# Redesigning a nanobody against 5-formyltetrahydrofolate cyclo-ligase

The target, 5-formyltetrahydrofolate cyclo-ligase: MKKFNSKEEIRNYIWQMLEENDIADFPRPCFGRIPNFIGSKQASEKIKKLYEFKQANCVFSAPDFVLKTIRKLVLKEGKVLAVALPHMTDFIEIREYRYIEEAVSIKGFTKFGKPLKTNIDLFVQGSVAVDLKGTRLGKGSGYGDQEWDYLLKIGLISDDTKVVTIVHSTQILDSFSYLAEPTDKKIDYIITEKDIIKI

The starting nanobody (both chains are numbered sequentially): QVQLQESGGGLVQPGGSLRLSCAASGSISDLAMMGWYRQTPGNQRELVATILVNGVKFYADSLKGRFTISRENAENTVYLQMNSLKPEDTAIYYCKYTLVDDDDEVDEYWGQGTQVTVSS

Here is the predicted structure of the unmutated complex.
């Protein structure tokens, strides 16, 4: 069982493993990114089975490429899509149901977006690594935790809001919760190319 | 490449007004958003206002109501109207243009900065 000494060691291991095994998908190389992976579209389709997704009126998705199919599914189901603009702290909602392919790109966010005002029922984010205790590791920018904290502060999410991540099955590691901060938000569902895993 | 030219800064009395402008030259066909930021010595640049290519505007909460961002119809110039200025508004003001290509690659361009000084 591999033990890691730091969060960055885990990131480098996952990025290297995904590239060496040709699991990483566009955009490549995946170093420094929330990875996209072969099978991510099929993994994303499984979210439709999730009760919290079926019931959600508004779904937040991070802007990462791996979540593009999730963003499409949100709009195809007639739901409100909430996103954060990349490199900025501004939050928007999208209610575009005709030009969905365009609306889920970053360029499309700035064309179709309106200021976010709708309560978020489900929070979807990408990960570099996860474990079965619900520990999540992002790319190190900290934006995912900042987004959660801000949305909580302004009352658009609550502590009960469920968190879903989409990863390749090889991004699930033996527990690394010993590296987690006590304030880190845990994942409630892991969706892979193989399965949905409830934590 | 995109080049940005800011103007309109200067010295003003408390309660006064200034209008900053930022003109872009070069190709901005991929323009996604424009904004104004400000910076005091020893601090990071902070957002003042953003306008998306679709016209949606965002303001820092503490500045809402005193400052207005706008753009020309030709979309090559963004403005910041600053009213009821306070000494706390003294800073270097920077415009930023953000371009996003069809592959969602983001390119950011910054102006040189223009000093706004509100005398006490």

Every structure and binding outcome here is computed, and nothing has been measured.

## Step 1: L52I + V56P + F58L

All three swaps fall in the nanobody's CDR2. L52 rests against target L85 and T110, V56 against target P115, and F58 against target D90, I92 and P115.

The variant ranks far lower than the starting design, which remains the parent. It cannot be placed reliably on the target, so its contacts are unknown. Proline may distort the loop, or the altered side chains at 52 and 58 may fit poorly, but the effects cannot be separated.

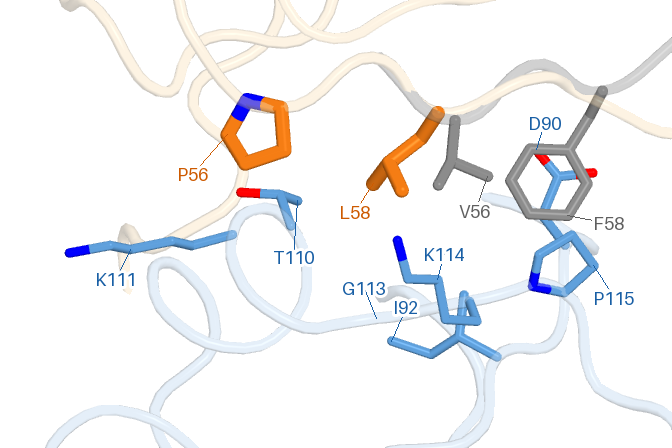
F58L and V56P, laid onto the parent's pose near target D90, I92 and P115, with old side chains gray, new ones orange and target residues blue. Dashes in these pictures mark polar contacts in a single prediction; the description keeps to bonds found in a majority of the models.

## Step 2: V53E + V106Y

Binder V53, in CDR2, lies against target T110. V106, in CDR3, has no consistent contact.

The pair is predicted to improve binding and becomes the parent. E53 forms a salt bridge with target K107, hydrogen-bonds to T110 and touches K111, while Y106 reaches target P86 and I106. Binder A32 and Y37 gain hydrogen bonds, and binder D102 loses its salt bridge to K107. A polar partner for the target helix and a ring covering nonpolar surface could each help.

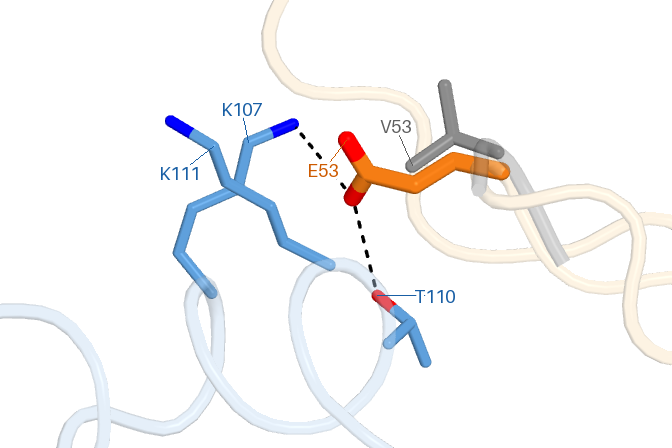
V53E beside target K107, T110 and K111.

## Step 3: L31Y + N54Q + E108D

Binder L31 (CDR1) grazes target K107, and E108 (CDR3) grazes target P86. N54 (CDR2) hydrogen-bonds to the target backbone at T110, K111 and G113.

These swaps are expected to reduce affinity sharply and are discarded. Y31 settles against K107 and D108 hydrogen-bonds to target H87, but Q54 loses the bond to G113 and the backbone-to-backbone bond with T110. Binder A32 also lets go of T110. Glutamine may be too long for this site, although the other swaps could contribute.

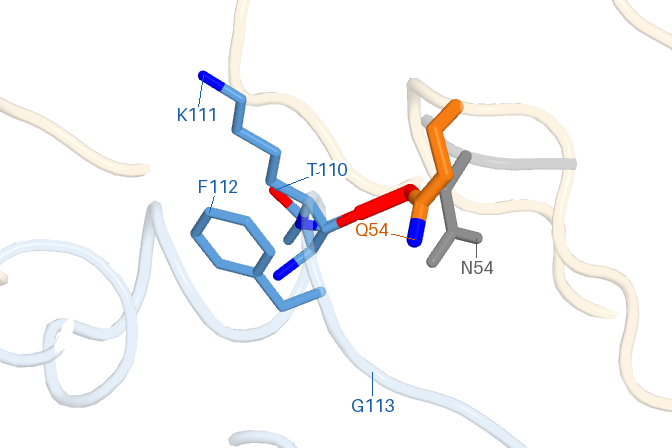
N54Q beside target T110, K111, F112 and G113.

## Step 4: D30N + T98Y + D103N

In CDR1, binder D30 forms a salt bridge with target K107. In CDR3, T98 has no regular partner and D103 leans on target F26.

The variant ranks higher and is the new parent. N30 gives up the salt bridge, Y98 lies against target P86 and H87, and N103 touches both F26 and P27. Binder D104 gains a salt bridge to target K68, and binder E105 reaches target R33. The added ring and the removal of charge beside a nonpolar patch are both plausible benefits.

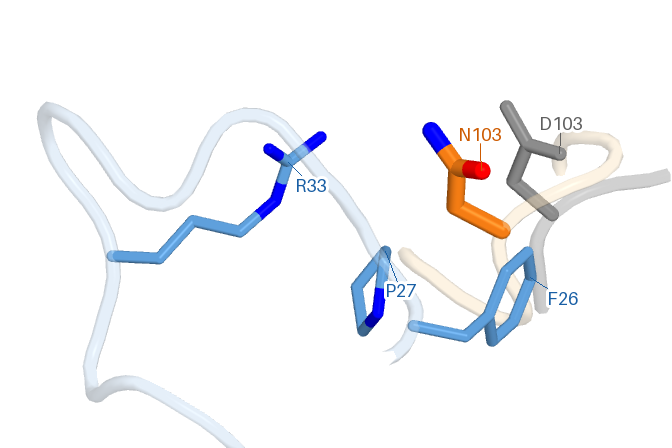
D103N near target F26, P27 and R33.

## Step 5: M33L + K57I

Binder M33, in CDR1, sits against target L85 and P86. K57, in CDR2, makes no lasting contact.

The pair is far inferior by the score, so the parent stays. L33 only brushes target L85 and D90, and I57 finds no partner. Binder L52 loses L85, and A32 loses its hydrogen bond to T110. Branched leucine may lack the reach of flexible methionine, though an indirect effect of K57I remains possible.

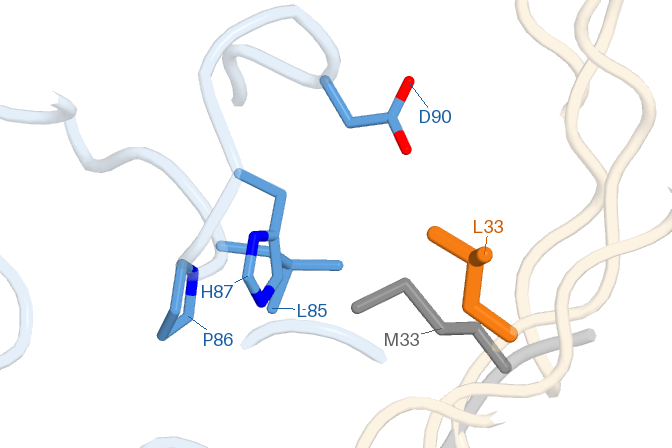
M33L near target L85, P86, H87 and D90.

## Step 6: D104S

Binder D104, in CDR3, forms a salt bridge with target K68, hydrogen-bonds to the backbone of I106, and contacts F65, S105 and I106.

Predicted binding is essentially unchanged, and the parent keeps D104. Serine makes only glancing contact with F65 and I106, and binder N103 loses target F26. The aspartate's interactions apparently bring little net gain, perhaps because a charged group must shed water to form them.

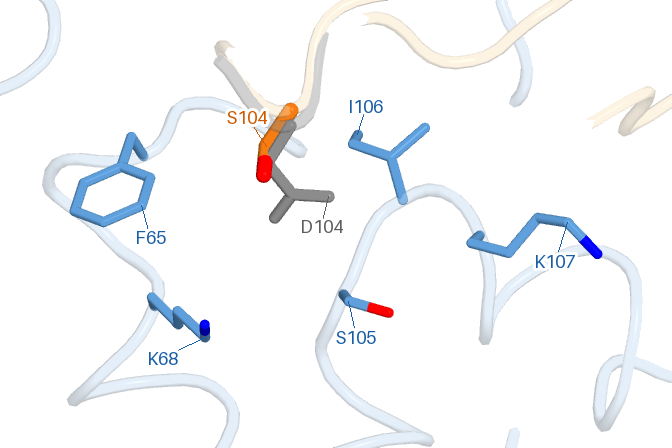
D104S near target F65, K68, S105, I106 and K107.

## Step 7: N54L

Binder N54 lies against target T110 and K111 at the end of a helix, hydrogen-bonding to their backbone and that of G113.

This single swap is predicted to diminish binding greatly and is dropped. L54 touches K111 but keeps none of the hydrogen bonds. Leucine is close to asparagine in size, so the missing amide is the likely cause. Together with the glutamine of step 3, this suggests that both polarity and length matter.

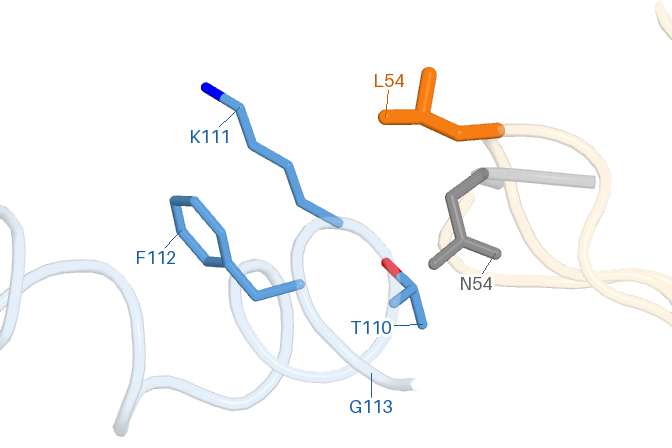
N54L beside target T110, K111, F112 and G113.

## Step 8: D102E

Binder D102, in CDR3, only skims target F26. The swap adds a methylene and keeps the charge.

The change is expected to enhance affinity, and it joins the parent. E102 still only skims F26, while binder T50 loses a hydrogen bond to target D90 and N54 loses some packing against T110. The contacts do not explain the gain.

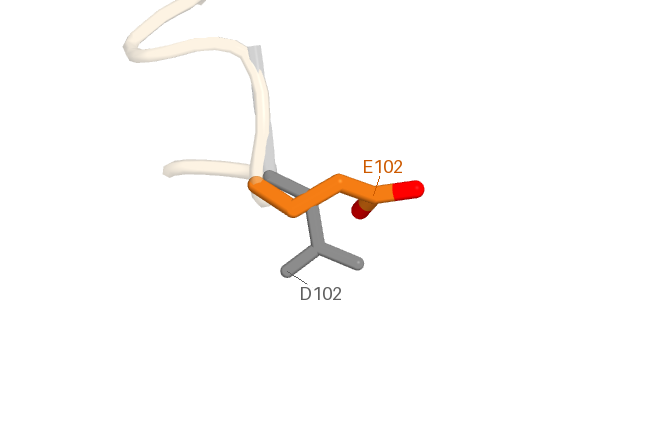
D102E, with no target residue close enough to be drawn.

## Step 9: N30Q + L52G + E53Q

Binder N30 is in marginal contact with target K107. L52 rests on target L85 and T110, and E53 pairs with K107 while touching T110.

The variant ranks far lower and is not kept. Modelling yields no dependable complex. Glycine removes a hydrophobic side chain and loosens the backbone, making L52G a reasonable suspect, but it is not tested alone.

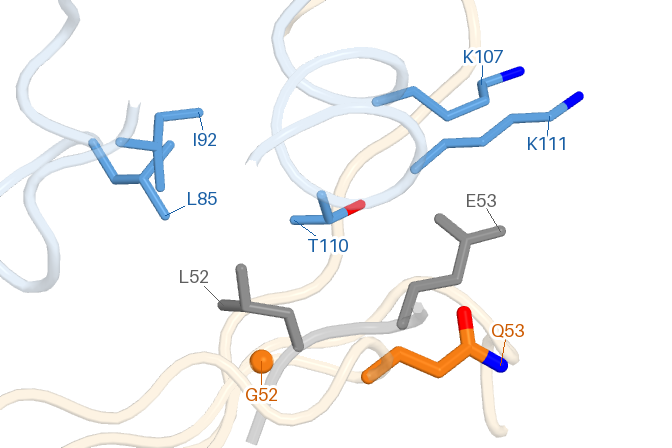
E53Q and L52G near target L85, I92, K107, T110 and K111.

## Step 10: E53Q

On its own, this swap removes the charge that pairs binder E53 with target K107, while preserving the shape that lies against T110.

The variant ranks about level with the parent, which retains E53. Q53 loses the salt bridge but still contacts T110, and binder N54 regains its packing there. The charge thus seems dispensable, and E53Q alone is unlikely to account for step 9.

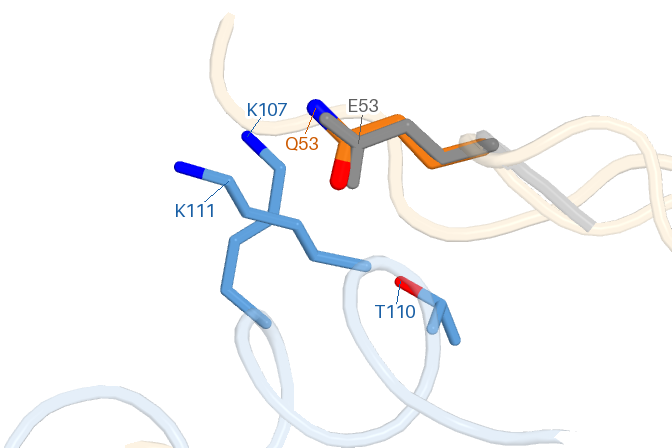
E53Q beside target K107, T110 and K111.

## Step 11: E102Y + D104V + Y106L

In the binder's CDR3, E102 grazes target F26, D104 engages target K68, S105 and I106, and Y106 covers target P86 and I106.

The combination is predicted to impair binding severely, and the parent stands. Y102 has no stable partner, V104 shifts to target F26, P27 and F65, and L106 keeps the tyrosine's partners. Binder M33 loses target P86, and binder L47 and T50 lose target H87. Since serine is tolerated at 104, a broader repositioning seems a likelier cause than the lost salt bridge alone.

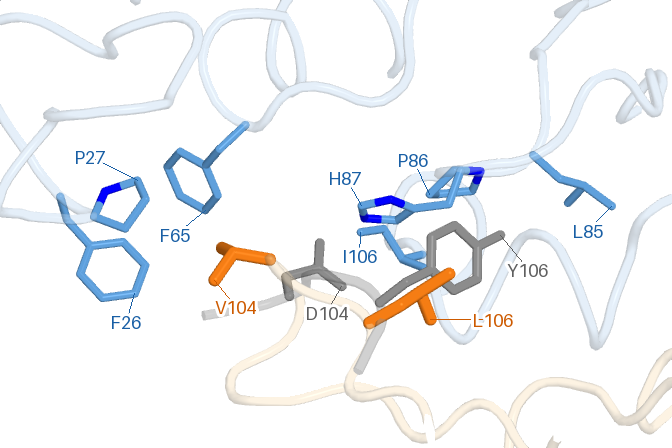
D104V and Y106L near target F26, P27, F65, P86, H87 and I106.

## Step 12: N103F

Binder N103, in CDR3, lies against the target loop residues F26 and P27.

The variant is inferior by the score and is set aside. F103 touches the same residues, while binder T50 loses target H87. A ring might seem suited to this nonpolar patch, but it finds no new partner, and the contacts offer no clear reason for the decline.

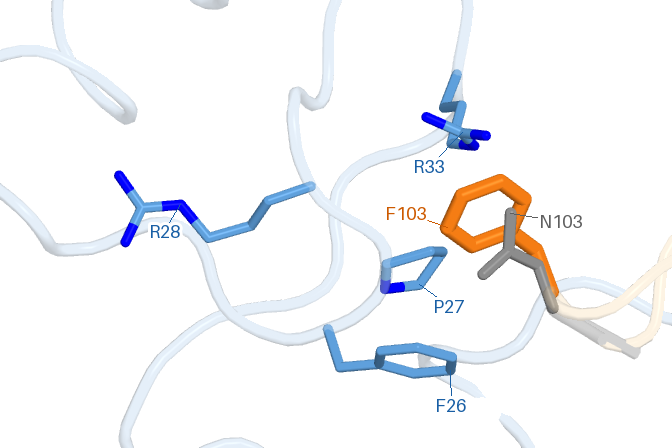
N103F near target F26, P27, R28 and R33.

## Step 13: F58I + E102R + D104R

Binder F58 spans target L85, D90, I92 and P115. E102 sits at the edge of target F26, and D104 pairs with target K68.

These swaps are expected to reduce affinity greatly and are not carried forward. No trustworthy binding arrangement emerges. Isoleucine may cover the patch less well than a ring, and the arginines may be repelled by target K68, R33 and K107. Either could be responsible.

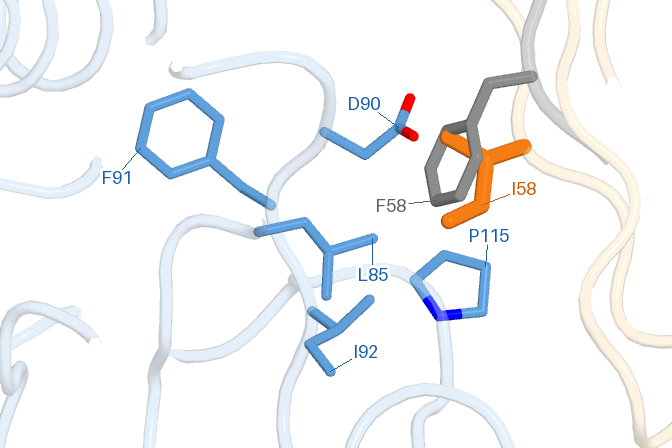
F58I near target L85, D90, F91, I92 and P115.

## Step 14: A32D + V100D

Binder A32 (CDR1) fits against target T110 and bonds to it through the backbone. V100 (CDR3) lies against target I106 and K107.

The pair ranks far lower, leaving the parent in place. D32 gains a salt bridge to K107 and still touches T110, but the backbone hydrogen bond is gone. D100 keeps valine's neighbours. Partly burying carboxylates against the helix probably costs more than the salt bridge returns.

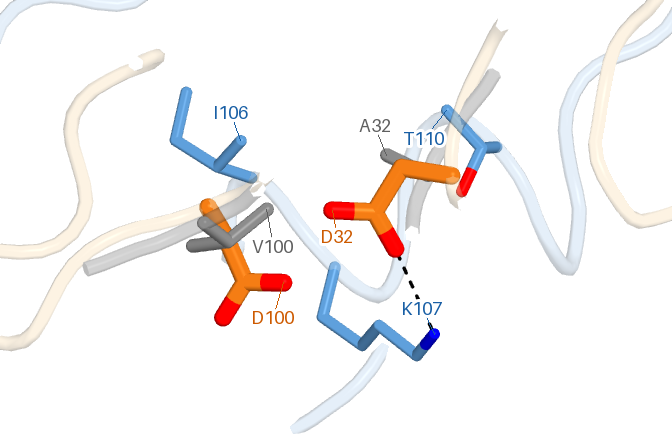
A32D and V100D beside target I106, K107 and T110.

## Step 15: Y98Q

Binder Y98, in CDR3, rests on target P86.

The swap is predicted to diminish binding and is not adopted. Q98 makes only faint contact with target P86 and H87, while binder T50 loses H87 and F58 loses target L85. Aromatic rings pack well against proline, so tyrosine probably contributes here, and may have helped in step 4.

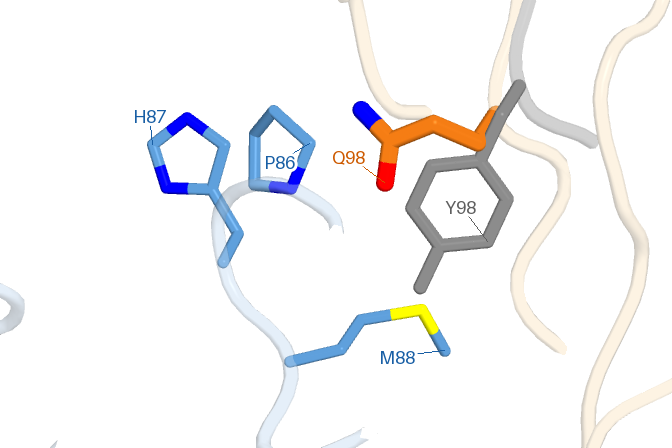
Y98Q near target P86, H87 and M88.

## The resulting design

The best design is the parent from step 8, carrying D30N + V53E + T98Y + D102E + D103N + V106Y. It ranks far higher than the start, and its interface is predicted with confidence.

Its sequence: QVQLQESGGGLVQPGGSLRLSCAASGSISNLAMMGWYRQTPGNQRELVATILENGVKFYADSLKGRFTISRENAENTVYLQMNSLKPEDTAIYYCKYYLVDENDEYDEYWGQGTQVTVSS

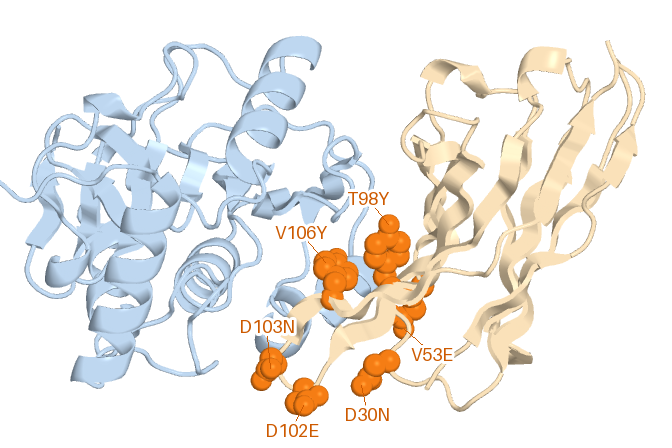
The whole final complex, with the target pale blue, the binder pale orange and side chains that differ from the start as orange spheres.

## What this target wants

Single swaps give the clearest guidance. The predictions favor asparagine at binder position 54, bonding to the target backbone at T110, K111 and G113, and tyrosine at 98 against target P86. They also prefer asparagine to phenylalanine at 103 and, for unclear reasons, glutamate to aspartate at 102.

Combined swaps suggest, less firmly, keeping the binder's nonpolar contacts: A32 and V100 against the target helix, M33 and Y106 around target P86, and L52, V56 and F58 across target L85, I92 and P115.

The salt bridges from binder positions 53 and 104 appear optional, since glutamine and serine, respectively, leave predicted binding about the same. The predictions argue most clearly against removing the amide at 54, and more tentatively against trimming the hydrophobic side chains of CDR2, putting acids at 32 and 100, or placing arginines at 102 and 104.